The target is a DUF6984 domain-containing protein from Stenotrophomonas.

Target sequence: MSDESRLHDHECRRFLDPEEKGLVTVLIDKAGQLNLPTGWLDRVQVIPLDDGGMGSLRFLPLMKRERRMGRQAAEVCFVDDDGVGVIVTLNLDEDDFPFELDVWKTNFQPLVHGLKVP

Starting minibinder: QKELREREEKFIDRQLRKLRERLLKNLSEEEADEIVDALQEAFENGTMSAEEVIFAIKEIMKAQ

Co-folded model of the target and the binder:
Amino acid sequence: MSDESRLHDHECRRFLDPEEKGLVTVLIDKAGQLNLPTGWLDRVQVIPLDDGGMGSLRFLPLMKRERRMGRQAAEVCFVDDDGVGVIVTLNLDEDDFPFELDVWKTNFQPLVHGLKVP
Amino acid sequence: QKELREREEKFIDRQLRKLRERLLKNLSEEEADEIVDALQEAFENGTMSAEEVIFAIKEIMKAQ
């Protein structure tokens, strides 16, 4: 196995940080009726998306499988420290598992503070 | 500015890919591509701002 392949995998994926966990918890509660395994929030890995510092994430499945976008399950808003609104959406795949945390700061500027739990 | 346009393009590209996947549940590839291409063209030619395109995508997503 090549060291370069391993480095790309390890550099891309990580666990949620505390603020991300808090935000995702709010979104999961708002979505309701999701069948997530116990401890999923602590075990799930994410890949940050290249969106210019707004914080969007791709959720990796716990077991490798092909996935497609399913539906928007919930959305929350907060105001960044520069007064600009940020819309955060939890998107699910076709099996109703978390697929993407979609973070849109409405002026497309990077987050000043980072993600907030509303 | 060049950084702003790049961020807009990256975000919109991701939104359009998600929209296409959602539309394919009920539409043919040709029908889904017509919708996605129209939004992409409107953004590229300035008919719609990046913000307007994203709100349109979100409204279509909610209607599905």

All structures and changes in binding described here are computational predictions, not measurements.

The starting design is the first template, the best design so far against which a variant is judged. The first variant carries K18->R and K62->Q. Binder K18, in helix 1, packs against target M69 and E100 and forms salt bridges with E100 and D102, while K62, in helix 3, only grazes target Q72. The variant ranks worse. Arginine keeps the salt bridges and glutamine still grazes Q72, so the contacts offer little explanation.

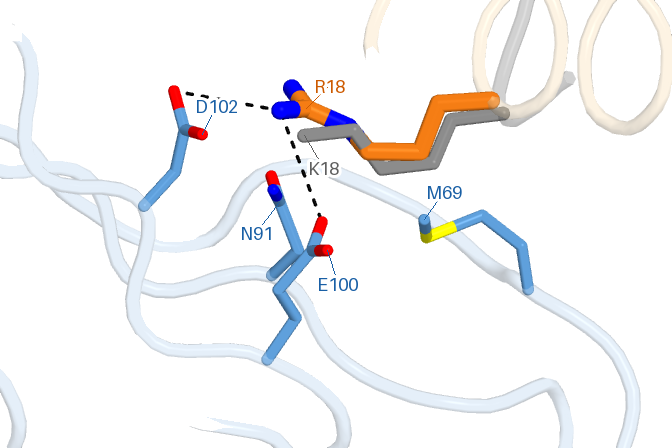
K18->R near target M69, E100 and D102, with the old side chain gray, the new one orange and target residues blue. Throughout, dashed lines are the polar contacts of just the one model drawn; the description keeps to bonds found in a majority of the models.

K25->N and K58->H come next. Binder K25 rests on target E94, and K58, in helix 3, pairs with target E75, hydrogen-bonds to T89 and lies against W104. Together the edits rank worse. Asparagine hydrogen-bonds to target R68, and histidine retains only the W104 contact. Its shorter reach may matter, but the two effects cannot be separated.

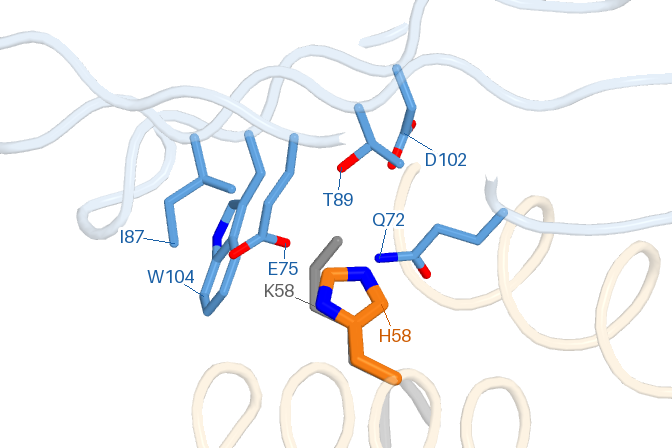
K58->H among target E75, T89 and W104.

F11->N is combined with E21->K, both in helix 1. Binder F11 sits against target M54, D102, V103, W104 and F108, and E21 touches target M69 and bonds to its backbone. A worse ranking follows. Asparagine bonds to the backbone of target D51 but packs only on F108, while lysine turns to target D3. Loss of the phenyl ring's nonpolar packing is a plausible cause.

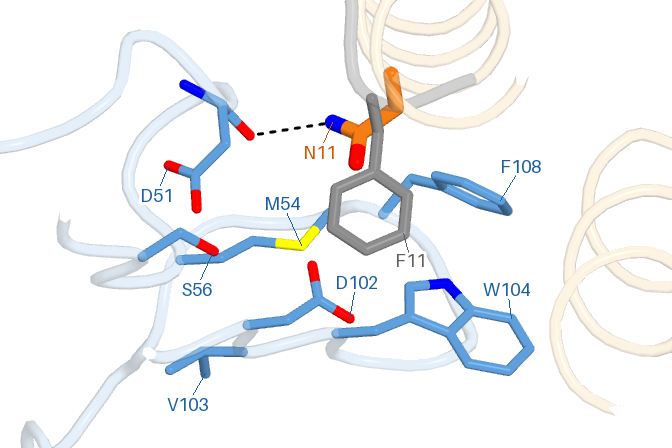
F11->N near target D51, M54, W104 and F108.

K18->V, on its own, replaces the lysine that pairs with target E100 and D102. This variant ranks worse. Valine touches only M69, suggesting that a short, uncharged side chain serves this acidic patch poorly.

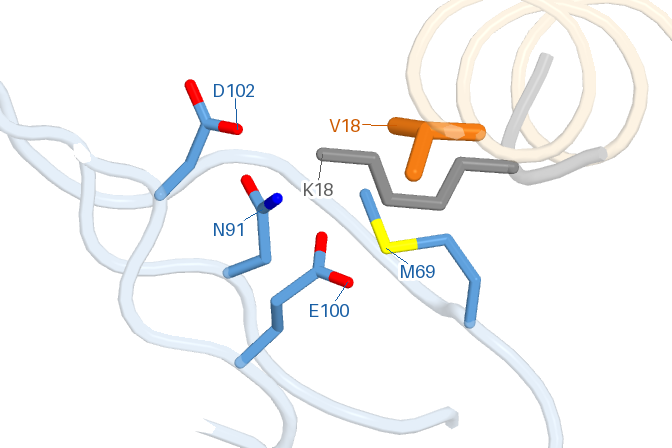
K18->V beside target M69, E100 and D102.

M61->F and K62->R alter neighbours in helix 3 that only brush the target, M61 at M69 and Q72, and K62 at Q72. The pair ranks better and is carried into the template. Phenylalanine packs against M69 and Q72, and arginine forms a salt bridge with target E75. Either or both may help by turning a marginal contact into a substantial one.

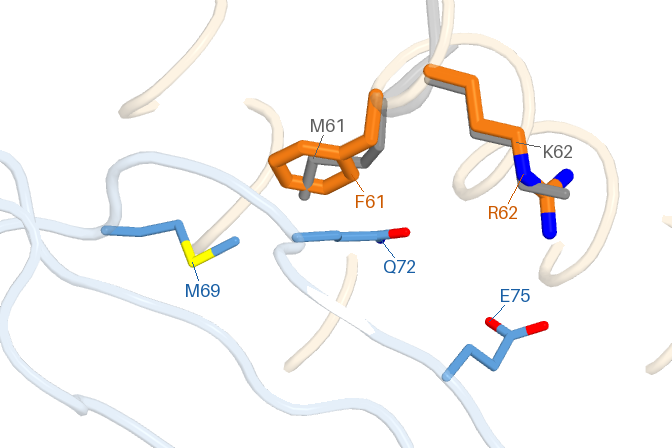
M61->F and K62->R with target M69, Q72 and E75.

The next edits are K10->D and A50->K. Binder K10 forms a salt bridge with target D50, and A50, in helix 3, lies against target F108. The result ranks far worse, and the model cannot place the binder with confidence. Aspartate could repel D50 and lysine could crowd F108, but neither explanation can be checked.

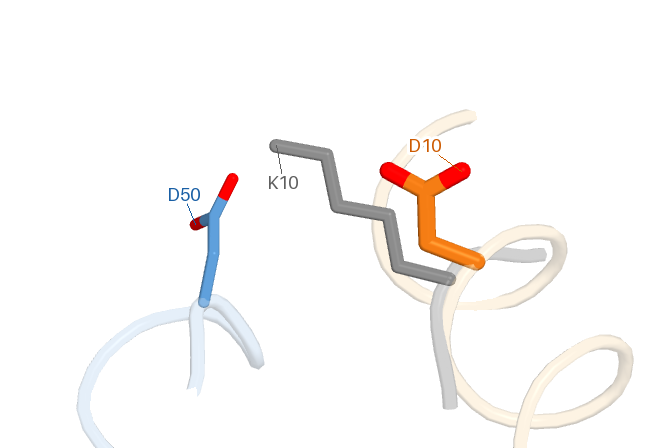
K10->D near target D50, with the variant laid onto the earlier design's pose.

Q15->R and R62->F replace, respectively, a hydrogen bond to target D102 and the salt bridge to target E75. This combination ranks far worse. R15 pairs with target D51 and D102, and F62 rests on Q72, but binder R14 loses its bonds to target S56 and D102. The added arginine may compete with its neighbour, although the lost E75 pairing could also count.

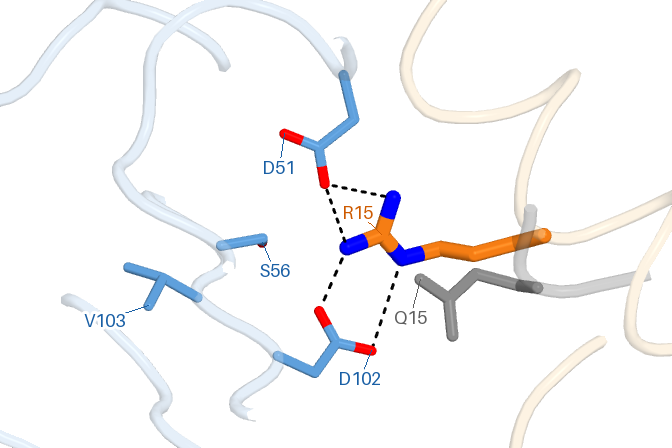
Q15->R near target D51, S56 and D102.

E21->D shortens the binder side chain that bonds to the backbone of target M69. The ranking is about the same, and the edit is not kept. Aspartate preserves the bond and touches target R68, so either length seems adequate.

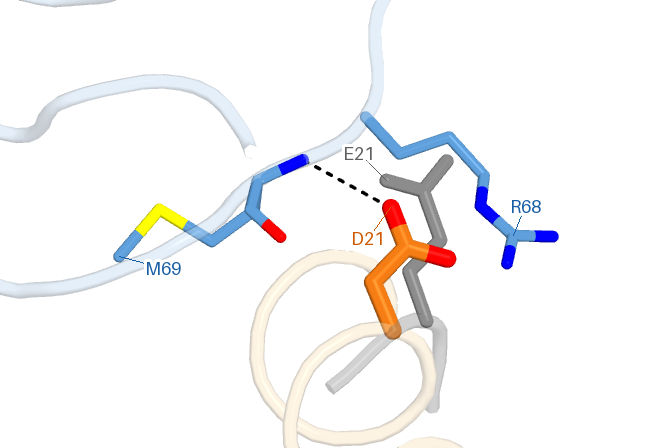
E21->D beside target R68 and M69.

Q15->M and K18->F change the binder's hydrogen-bonding partner for target D102 and the lysine bridging to E100 and D102. The variant ranks far worse. Methionine scarcely reaches D102, phenylalanine packs on target M69, F99 and E100, and binder F61 loses its packing. Leaving these carboxylates with fewer polar partners may be the cost.

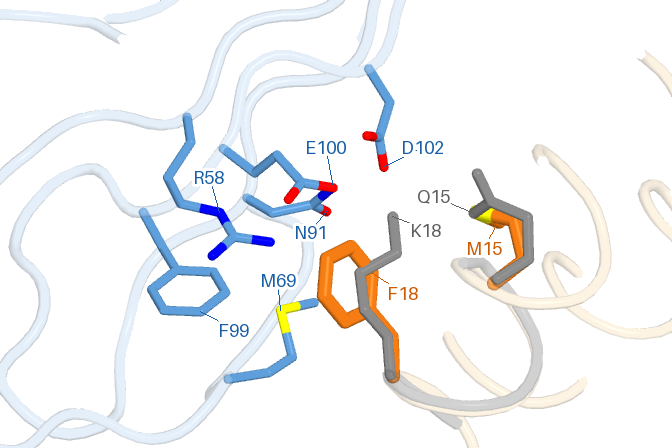
K18->F and Q15->M near target M69, F99, E100 and D102.

Q15->K alone exchanges the glutamine bonded to target D102 for a lysine. It ranks far worse. Although K15 forms a salt bridge with D102, binder K18 loses its own, and R14 loses its bond to target S56. As with arginine, another positive charge here appears to disrupt an existing network.

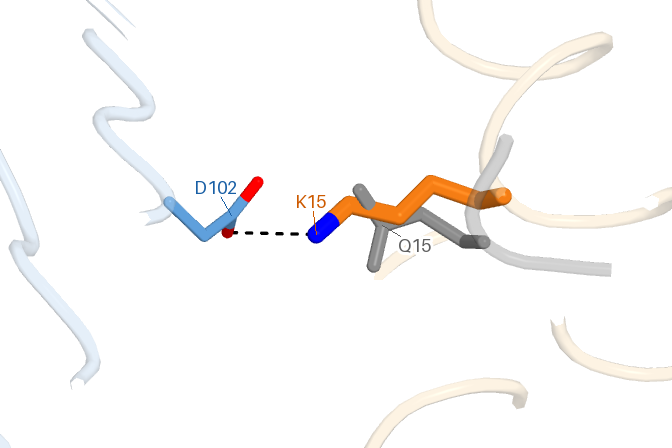
K15 of the Q15->K variant beside target D102.

R22->S shrinks a helix 1 residue that hydrogen-bonds to the backbone of target G70. The variant ranks better and becomes the template. Serine keeps that bond, and binder K25 gains one to the same backbone. A small side chain may let this end of the helix settle more easily.

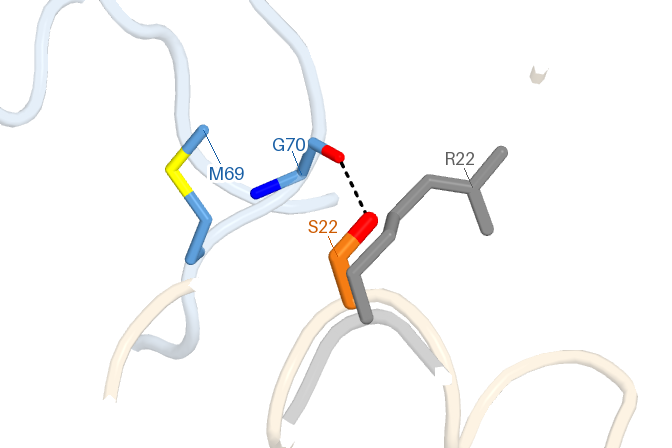
R22->S next to target M69 and G70.

F11->H accompanies N26->S. Binder F11 occupies the patch around target M54, W104 and F108, whereas N26 has no stable target contact. The two rank far worse. S26 likewise makes no lasting contact, and histidine keeps only W104 and F108. The smaller, more polar ring is the likelier cause, though it is not tested alone.

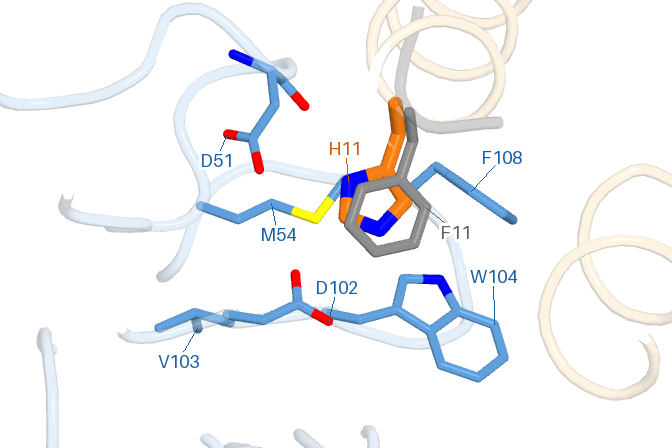
F11->H among target M54, W104 and F108.

E8->R reverses the charge of a helix 1 residue lying against target F108. The ranking hardly moves, and the template keeps E8. Arginine lies against the same ring, so the contact probably depends little on charge.

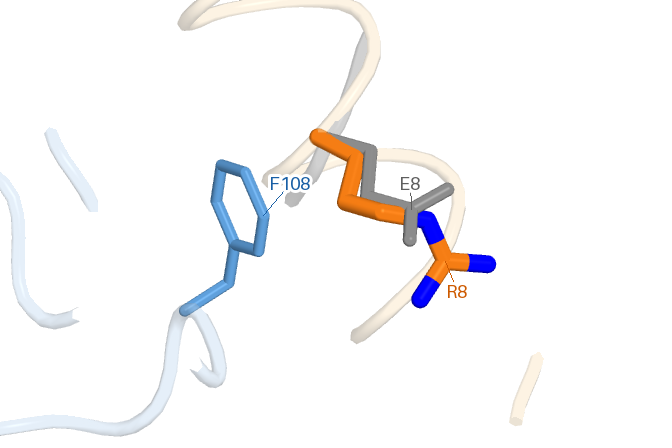
E8->R against target F108.

F11->L and K58->S replace two binder residues that touch target W104, the first also reaching M54 and F108, the second E75 and T89. The variant ranks far worse. Leucine holds only W104 and F108, and serine just skims target Q72 and E75. Both edits remove bulk, and the thinner packing probably matters.

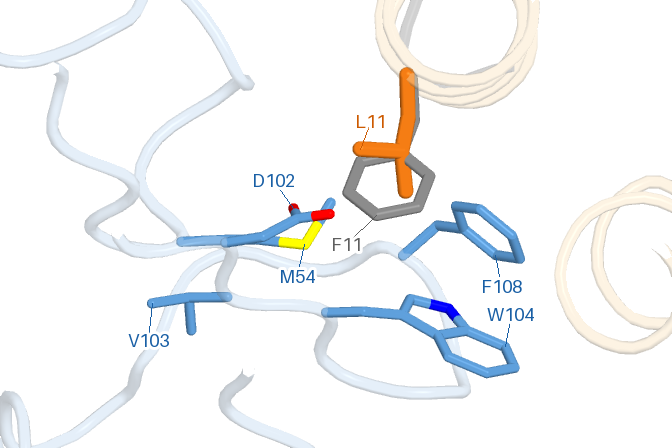
F11->L near target M54, W104 and F108.

F11->N returns, now with R14->T. Beside F11 and its nonpolar patch, binder R14 lies on target L49, hydrogen-bonds to S56 and pairs with E100 and D102. Here the ranking is far worse. Asparagine and threonine bond to the backbone at target D51 and D50, respectively, while binder E21 and S22 lose their backbone bonds. The new bonds seem poor compensation for the ring's packing and the arginine's salt bridges.

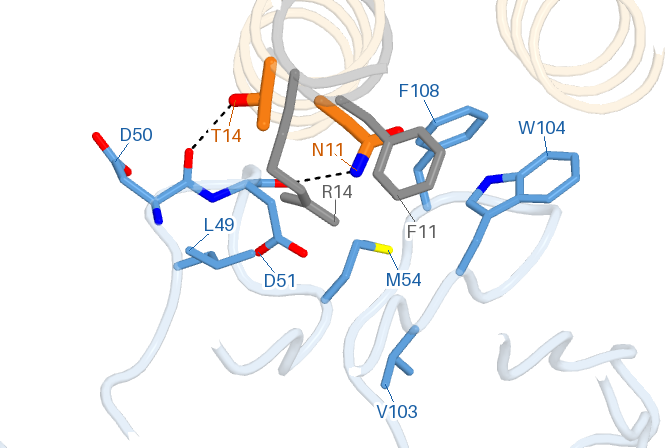
F11->N and R14->T near target L49, D50, D51 and F108.

K58->Y, alone, replaces the lysine contacting target E75, T89 and W104. It ranks level with the template and is set aside. Tyrosine packs on T89 and W104 without a salt bridge. Unlike histidine or serine it reaches both, so reach may matter more here than charge.

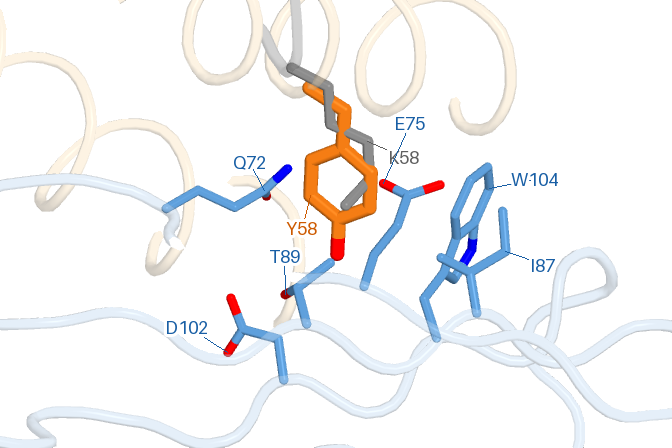
K58->Y among target E75, T89 and W104.

K18->Y is paired with F55->L. Binder K18 bridges to target E100 and D102, and F55, in helix 3, rests on target I87 and W104. These edits rank worse. Tyrosine hydrogen-bonds to the target's R58 and E100 and packs on M69 and F99, while leucine keeps only W104. The lost salt bridges, the lost I87 contact or both may be responsible.

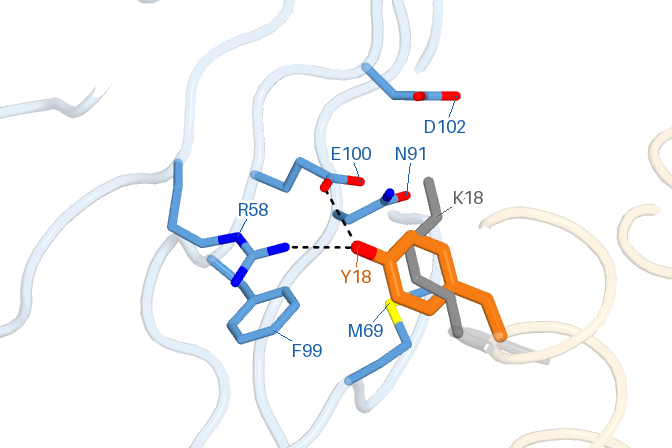
K18->Y near target R58, M69, F99 and E100.

Q15->M reappears with E51->Q. Binder Q15 hydrogen-bonds to target D102, and E51, in helix 3, lies against target W104. The variant ranks better, and both edits are kept. Methionine only grazes target Q72 and D102, while Q51 stays on W104 and bonds to the backbone of target T106. An amide can donate a hydrogen bond where a carboxylate cannot, which may help, though neither edit is isolated. The result also suggests that the earlier drop with Q15->M owed much to K18->F.

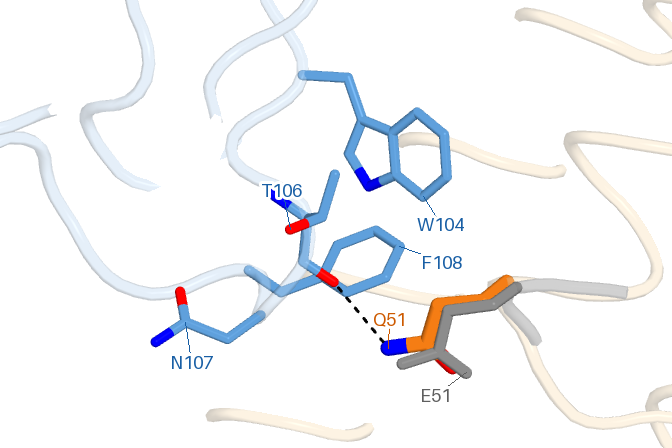
E51->Q beside target W104 and T106.

This variant is the best overall. It carries Q15->M, R22->S, E51->Q, M61->F and K62->R, has a confidently predicted interface and ranks far better than the start.

Final design: QKELREREEKFIDRMLRKLRESLLKNLSEEEADEIVDALQEAFENGTMSAQEVIFAIKEIFRAQ

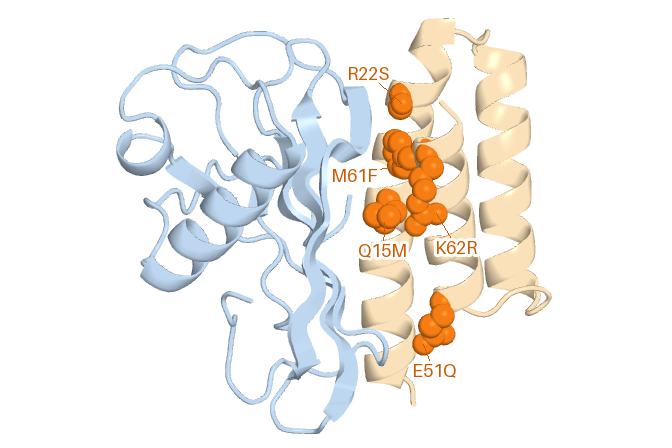
The final complex, with the target pale blue, the binder pale orange and side chains that differ from the start as orange spheres.

The predictions favor a binder that covers the target's nonpolar patch and pairs with the acidic residues beside it. Phenylalanine at binder position 11 covers target M54, W104 and F108, supported by A50, I54 and F55. Binder R14 and K18 meet target E100 and D102, and K10 meets D50. Position 58 appears to need a side chain that reaches target T89 and W104, whether lysine or tyrosine. At the margins, the model favors a small serine at 22, phenylalanine at 61 together with arginine at 62, and glutamine at 51 together with methionine at 15. Positions 8 and 21 tolerate arginine and aspartate, respectively.

The predictions argue against smaller or polar residues at 11, replacing the lysine at 18, and combining aspartate at 10 with lysine at 50. They also disfavor positive charge at 15, where a new salt bridge comes at the expense of bonds its neighbours already make.